# Exploring a nanobody interface with a bacterial C-methyltransferase domain

An arginine in a short helix, two places along from an aspartate, is the most distinctive residue of this binding site. The target is a bacterial C-methyltransferase domain-containing protein, and the binder is a 122-residue nanobody. All structures and binding outcomes here are computed, and none has been tested by experiment.

Target sequence: MEEREQQGKRVVLWGGGSKAVSFLTRIEGSDSIEQVVDINPHKQGAFMPGTGQMVIAPADLRAAPPDTVIVANPVYEVEIGATLGSLGLSPELLCLDG

Starting nanobody: QVQLQESGGGLVQAGGSLRLSCAVSGSPVSLIVMDWYRQAPGKQRELVASLGRYGSTNYADSVKGRFTITRDNAKNTVYLQMNSLKPEDTAVYYCHAIEEDPDEPGGFLHYWGQGTQVTVSS

Predicted structure:
Amino acid sequence: MEEREQQGKRVVLWGGGSKAVSFLTRIEGSDSIEQVVDINPHKQGAFMPGTGQMVIAPADLRAAPPDTVIVANPVYEVEIGATLGSLGLSPELLCLDG
Amino acid sequence: QVQLQESGGGLVQAGGSLRLSCAVSGSPVSLIVMDWYRQAPGKQRELVASLGRYGSTNYADSVKGRFTITRDNAKNTVYLQMNSLKPEDTAVYYCHAIEEDPDEPGGFLHYWGQGTQVTVSS
């Protein structure tokens, strides 16, 4: 059984576009990011190319509340924070570099 | 249009069990995020359990290990199995559904049932 150092800690990536693909393919430990959030309904229910994270819709975070949300595109940080707040969630927000 | 109808509430002795049902119409239950909320007299409504479209579940700390949310896609119904009930669980229980609002990015549509009373006697 693997070490569960962050068994209650969940990290999701918000935005399933090219920045997310680039980030997930570059980092060590991308398998610890289980899910990617995207507002595009055509992406939801599919899986990220290469790394295989499931793409979910924002409302699904109610059933899988994250401790940390990585924001792939920093220009949307305020908007994403507001959306998370309307779901009753207050995770840590971390932006990829701008 | 999504409509929700709860059933299964009632009076139960502490330590007992109940199963609440929420019949869903207007959408397959597998396509929406389903929640149970409860509201005790004089208190704010609180989230009890949530079930995502892709099978994730989350529970309030006060009910973890005692309550289980499930769905039956064939019956288009969501359940809340409540075990080891305590007087503190006394409340009106509401079925709730949430989905993204297609007309307002970042917004959500909410659907509520009428509620079912659960009373746990000591």

Numbering runs sequentially along each chain and follows no antibody scheme. At the start, the target's arginine, R62, meets binder residues D35 and Y37. The binder's CDR2 covers target D60 and A63, while its CDR3 extends from target P58 and A59 to a second helix bearing T83 and L87. Each mutant is compared with its parent, the best design so far.

## 1. I98A

Does I98A affect how the nanobody binds? It seems to: predicted binding weakens greatly.

In the parent, this CDR3 isoleucine only grazes target A59 and L87, yet with alanine the nanobody cannot be placed reliably on the target. Such light contacts do not explain the loss, so the larger side chain may help support the loop. I98 stays.

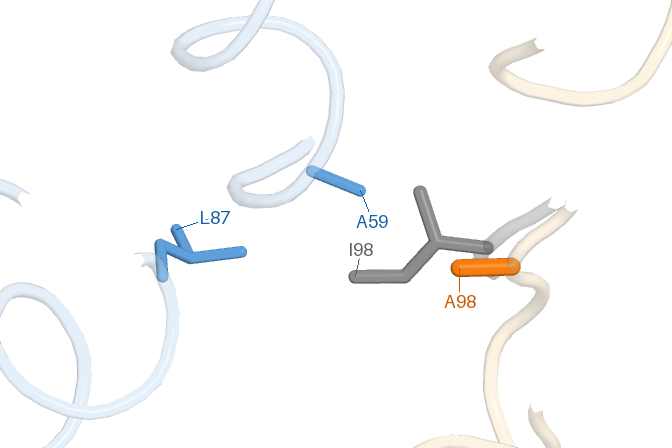
I98A is laid onto the parent's pose near target A59 and L87, with the old side chain gray, the new one orange and target residues blue. Here and below, any dashes link polar atoms that lie close in one sampled model; the description keeps to bonds found in a majority of the models.

## 2. G106T

Is the G106T mutant a stronger binder than its parent, or a weaker one? A stronger one, by prediction.

Glycine at this CDR3 position just brushes target T83 and S86. Threonine rests against E79, A82 and T83 and adds a backbone hydrogen bond to S86, although binder Y54 loses touch with target M54. Fuller coverage of the second helix probably accounts for the gain. G106T is carried forward.

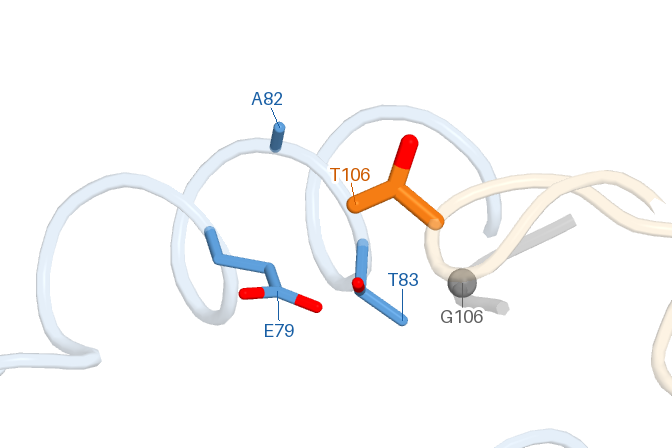
G106T is shown with target E79, A82 and T83.

## 3. T106I

What outcome would you anticipate from T106I? Modeled binding declines.

Isoleucine keeps threonine's contacts with target E79 and T83 but gives up A82 and the backbone hydrogen bond to S86. Binder Y54 regains target M54. Both side chains branch near the backbone, so threonine's smaller size or its polarity may be what suits this helix. T106 stays.

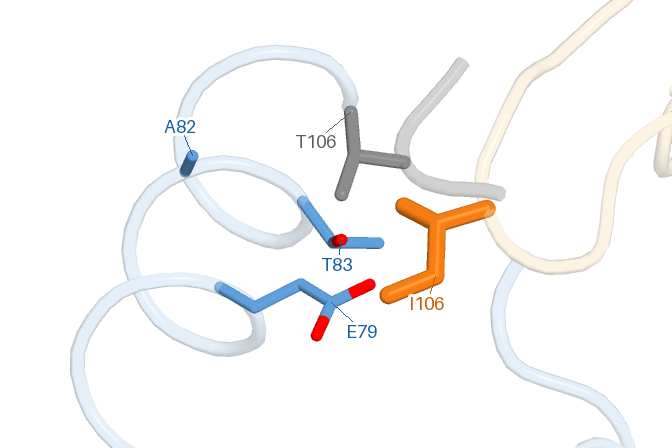
T106I appears beside target E79, A82 and T83.

## 4. I98L

Does I98L push affinity up or down? Neither, it seems: computed affinity is about the same.

In the current parent, I98 lies against target R62. Leucine touches both R62 and A59, while binder S50 gains contact with R62 and binder E100 with A59. These additions bring no clear benefit, which suggests that either of these equally sized hydrophobic side chains fills the space adequately. The parent keeps I98.

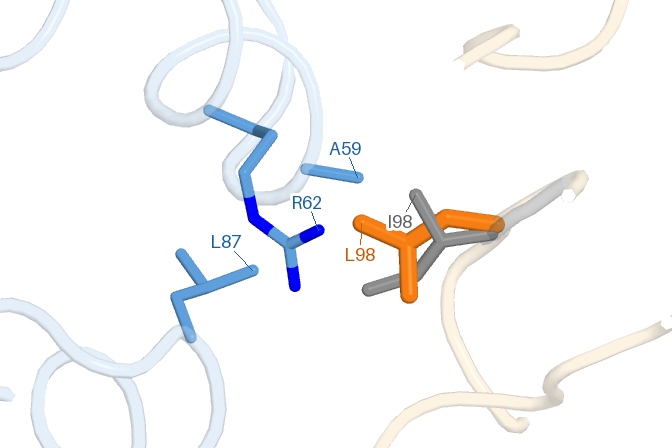
I98L is shown with target A59, R62 and L87.

## 5. Y54N

Is Y54N worse at binding than the parent? Yes, it is predicted to be far worse.

The CDR2 tyrosine spreads across target Q44, G45, I56 and D60. With asparagine, no dependable bound arrangement emerges. A short amide probably cannot replace the broad ring that spans from the target's strands to the D60 helix. Y54 is retained.

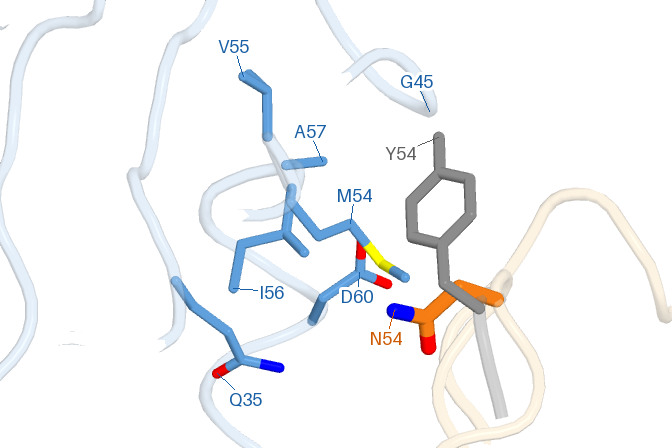
Y54N is shown among target residues including G45, M54, I56 and D60.

## 6. R53N

Does R53N compromise binding relative to the parent? Yes, the predicted loss is severe.

Binder R53, in CDR2, lies against target D60 and holds it through a salt bridge and a backbone hydrogen bond. The asparagine mutant has no convincing position on the target. Being shorter and neutral, asparagine cannot supply the charge pairing, a likely cause of the loss. R53 stays.

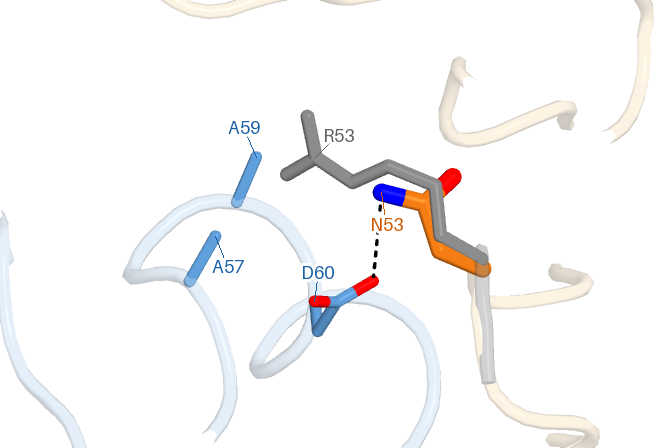
R53N appears with target A57, A59 and D60.

## 7. F108L

Does F108L make a difference to binding? It appears to: modeled binding weakens sharply.

This CDR3 phenylalanine bridges two target helices, touching P58 and A59 on one and T83, S86 and L87 on the other. Leucine reaches only S86 and L87, and binder T106 loses target A82 and T83. New contacts from binder S50 to target R62 and from binder Y54 to target M54 do not compensate. Hydrophobicity without the ring's reach seems insufficient, and F108 stays.

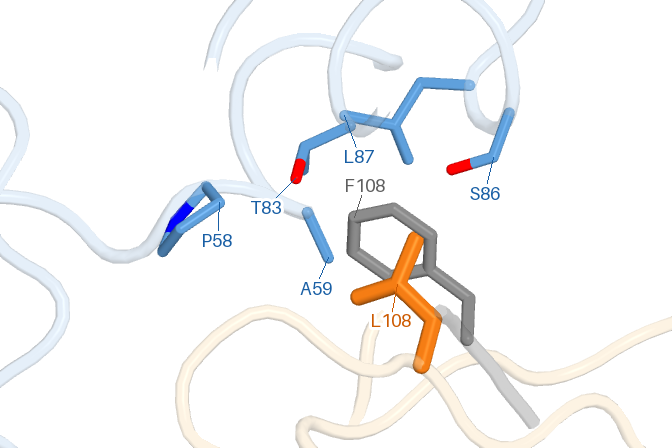
F108L is shown with target P58, A59, T83, S86 and L87.

## 8. H110Y

Which better describes H110Y, stronger than the parent or weaker? Much weaker, according to the prediction.

The CDR3 histidine hardly meets target S86. Tyrosine forms a hydrogen bond to that residue's backbone, and binder I98 picks up target A59. However, binder T106 loses its contact with A82 and its own backbone hydrogen bond to S86. The new bond may come at the price of shifting the loop. H110 is kept.

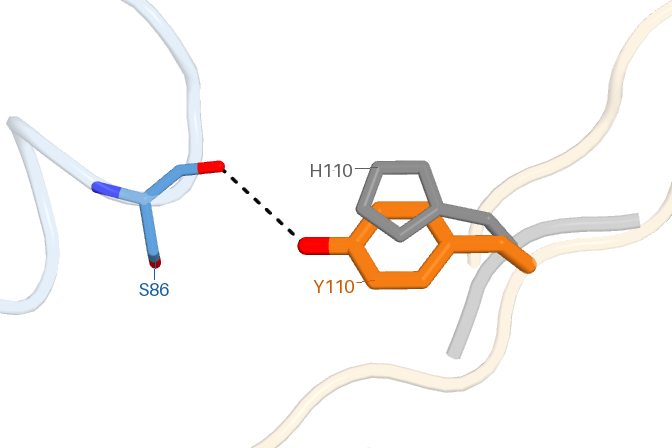
H110Y is shown next to target S86.

## 9. I98F

If you tried I98F, what would you expect? A decline in predicted binding.

Where isoleucine touches target R62, phenylalanine also reaches A59 and L87. Binder S50 and E100 gain the same contacts they do with leucine. The longer contact list does not explain the decline. Taken with the alanine and leucine results, it suggests a space best suited to a medium-sized aliphatic side chain. I98 remains.

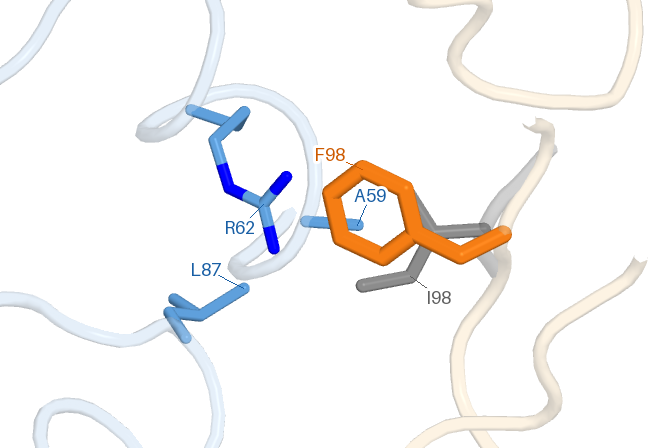
I98F appears with target A59, R62 and L87.

## 10. S50Y

Which way does S50Y move affinity? Down, and the computed drop is large.

The small CDR2 serine sits against target A63. With tyrosine there, the modeled complex becomes uncertain. There is probably too little room for a ring so close to the target's helix. S50 stays.

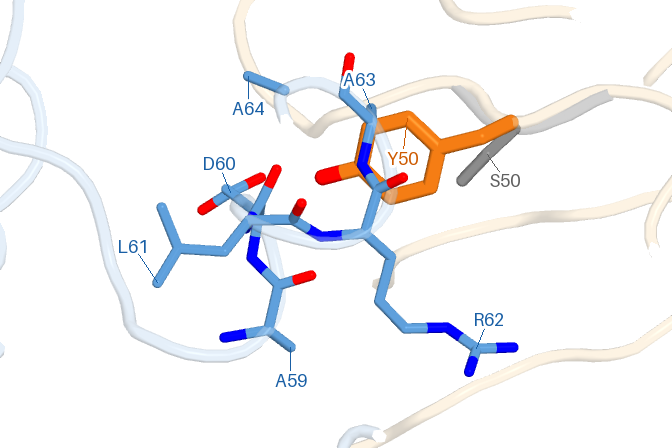
S50Y is laid onto the parent's pose beside target residues A59 through A64.

## 11. E100M

Does the E100M mutant bind less well than its parent? Yes, far less well in the prediction.

Binder E100, in CDR3, touches target P58 and accepts a hydrogen bond from the backbone of A59. Methionine leaves the nanobody without a trustworthy placement. Exposed backbone NH groups at the start of a helix suit a carboxylate, and methionine presumably cannot take over that role. E100 is retained.

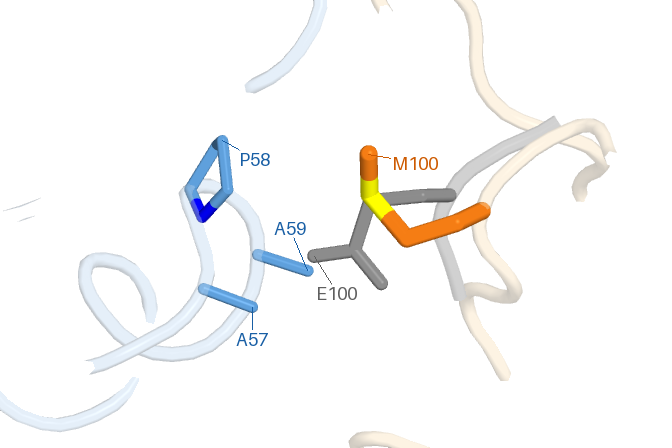
E100M is shown with target A57, P58 and A59.

## 12. T106P

Does T106P impair binding? Yes, binding is expected to suffer.

Like isoleucine, proline keeps target E79 and T83 but loses A82 and the backbone hydrogen bond to S86. Elsewhere, binder Y54 gains target M54 and a hydrogen bond to the G45 backbone, binder I98 gains target A59, and binder S56 loses its hydrogen bond to target Q35. The losses shared with isoleucine suggest that threonine's fit at A82 and S86 matters. T106 stays.

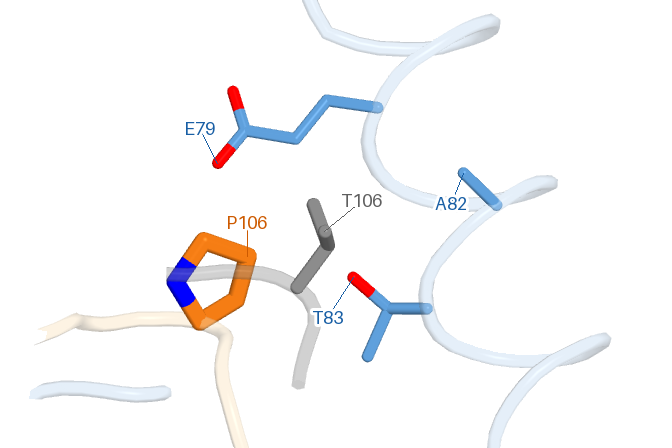
T106P appears beside target E79, A82 and T83.

## 13. D35N

Does D35N alter how well the nanobody binds? Apparently so: predicted binding falls steeply.

Binder D35, in CDR1, forms a salt bridge with target R62. Asparagine has nearly the same shape but no charge, and the mutant yields no reliable complex. This points to the negative charge as the important feature. The change is dropped.

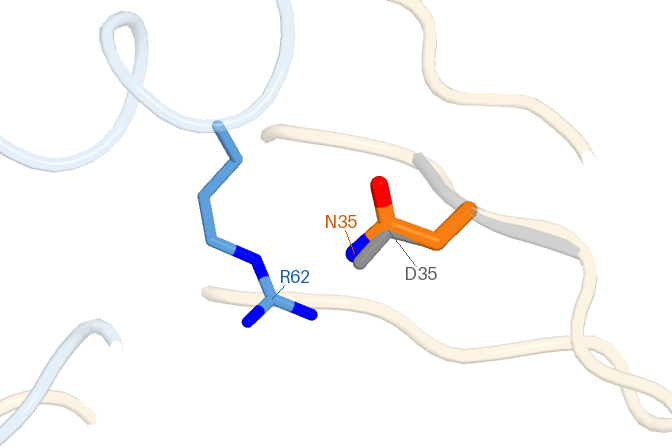
D35N is laid onto the parent's pose next to target R62.

## 14. S56Y

Does S56Y make a stronger binder or a weaker one? A stronger one, as modeled.

The CDR2 serine forms a hydrogen bond with target Q35 and touches A63. Tyrosine preserves both interactions and also lies against Q35 and A64. This part of the site seems to have room for a ring, which covers surface beyond serine's reach. S56Y joins G106T in the parent.

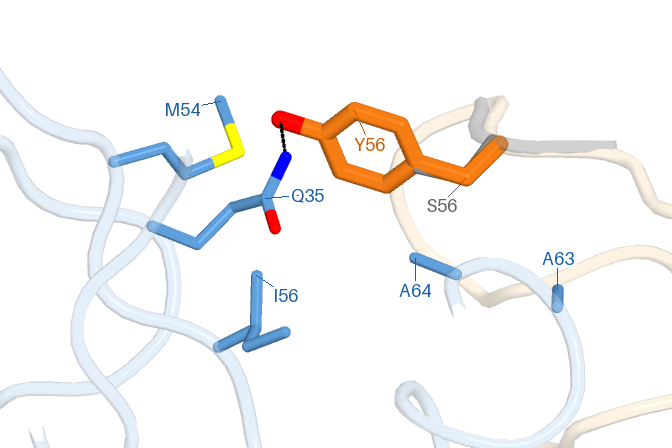
S56Y is shown with target Q35, M54, I56, A63 and A64.

## 15. F108T

What would you anticipate for binding with F108T? A large predicted decline.

Threonine forms hydrogen bonds with the side chain and backbone of target S86 and still touches L87. It gives up the ring's contacts with P58, A59 and T83, and binder T106 also loses T83. As with leucine, the bridge between the helices is gone, and polar bonds apparently cannot make up for it. F108 stays.

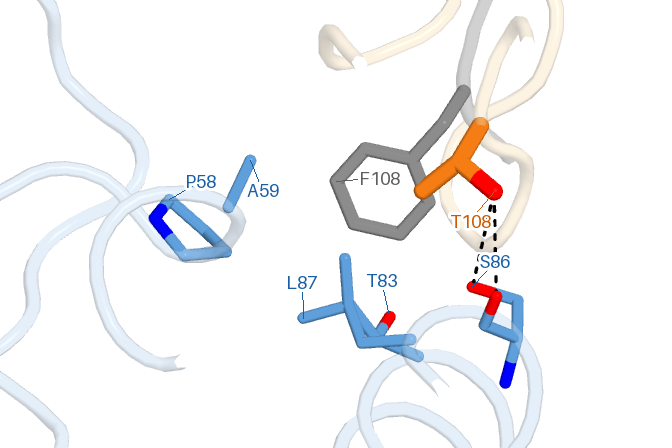
F108T appears with target P58, A59, T83, S86 and L87.

## 16. Y54Q

Would Y54Q raise affinity or lower it? It lowers the computed affinity considerably.

In this parent, binder Y54 contacts target G45, M54, I56 and D60. Glutamine keeps only M54, and binder T106 loses target T83 and its backbone hydrogen bond to S86. Both amides tried here fare badly, which supports a need for the ring's broad surface. Y54 is kept.

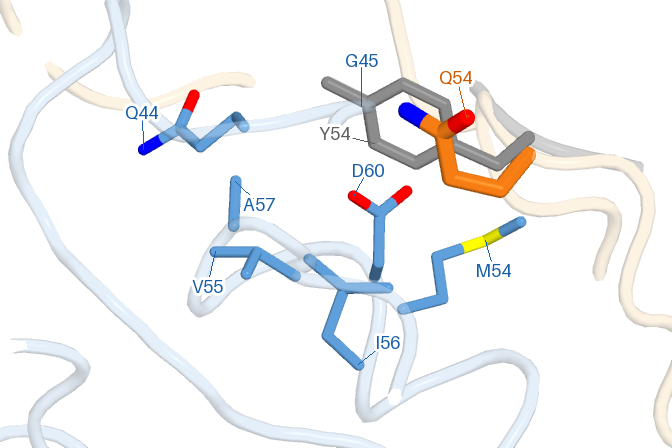
Y54Q is shown among target residues including Q44, G45, M54, I56 and D60.

## 17. D35E

Is D35E a poorer binder than the parent? No, it is predicted to be better.

Glutamate preserves aspartate's salt bridge with target R62 and also settles against the arginine. Unlike asparagine it keeps the charge, and its extra methylene plausibly allows a closer fit. D35E is carried forward with G106T and S56Y.

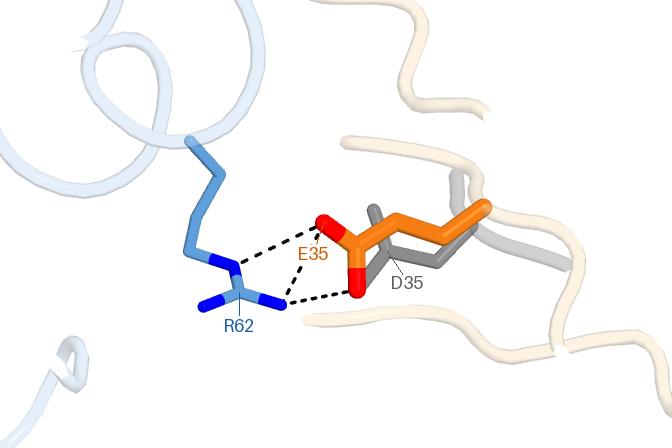
D35E is shown next to target R62.

## 18. V33L

Does V33L compromise binding? Yes, modeled binding is weaker.

The CDR1 valine nestles against target A59 and D60. Leucine keeps D60 but trades A59 for R62. The compact valine may simply fit this stretch of helix better than a longer side chain does. V33 stays.

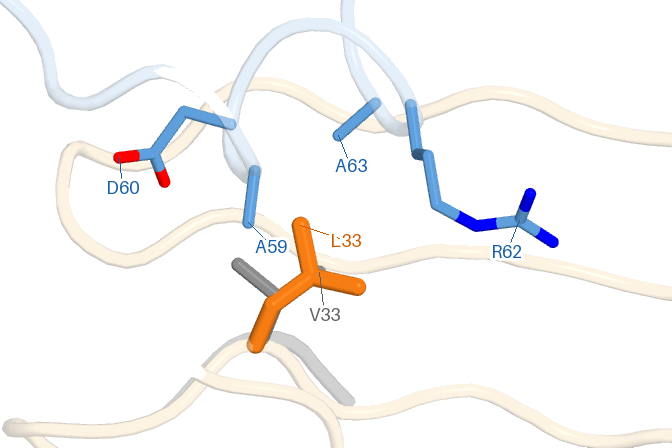
V33L appears with target A59, D60, R62 and A63.

## 19. E100W

Does E100W have any effect on binding? It seems to: predicted binding weakens.

Glutamate's contact with target P58 and its hydrogen bond to the A59 backbone disappear, and tryptophan finds no consistent partner. Binder R53 loses its salt bridge with target D60 while gaining a hydrogen bond to Q44. Binder F108 loses target P58, and binder I98 gains target R62. The carboxylate again seems useful, though the contacts do not explain why tryptophan costs less than methionine. E100 remains.

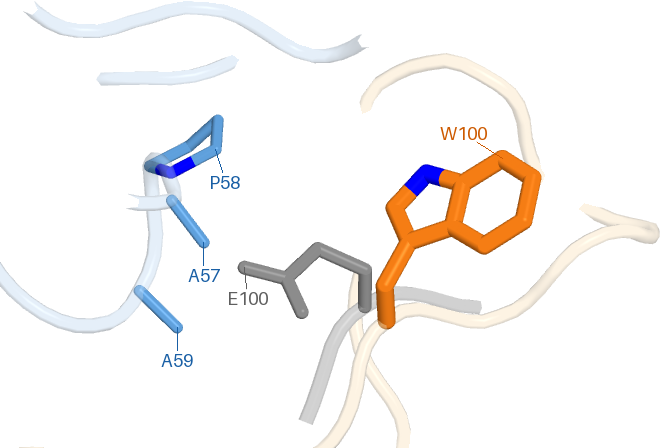
E100W is shown with target A57, P58 and A59.

## The resulting design

The best design overall is G106T+S56Y+D35E. It is predicted to bind far better than the starting nanobody, and its interface is modeled with confidence.

Final sequence: QVQLQESGGGLVQAGGSLRLSCAVSGSPVSLIVMEWYRQAPGKQRELVASLGRYGYTNYADSVKGRFTITRDNAKNTVYLQMNSLKPEDTAVYYCHAIEEDPDEPTGFLHYWGQGTQVTVSS

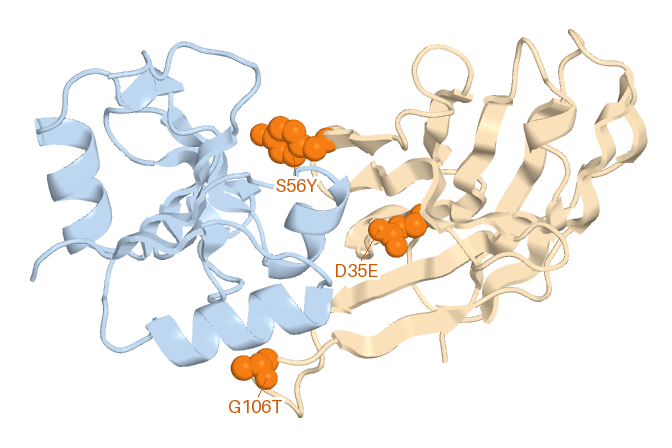
The whole final complex shows the target in pale blue and the binder in pale orange, with the side chains changed by G106T+S56Y+D35E as orange spheres.

## What does this target want from a binder?

The predictions favor matched polar partners along the target's short helix. Binder R53 pairs with target D60, and binder E100 meets the backbone of target A59. Target R62 takes a hydrogen bond from binder Y37 and a salt bridge from an acid at binder position 35, preferably glutamate.

Around that core, they favor aromatic rings. Binder Y54 spans target G45, I56 and D60, and binder F108 links the two helices. Binder Y56 covers target Q35, A63 and A64, and because its hydrogen bond to Q35 is absent from the final model, surface contact is its likelier contribution. Elsewhere in the binder, the preferred side chains are modest in size: valine at 33, serine at 50, isoleucine or leucine at 98, and threonine at 106 against the second helix.

The predictions disfavor removing the binder's charges at 35, 53 or 100, replacing its rings at 54 or 108 with smaller side chains, and adding bulk at 33, 50 or 110. They also argue against alanine or phenylalanine at 98 and isoleucine or proline at 106. A new contact or hydrogen bond looks most promising when the established ones across both helices survive alongside it.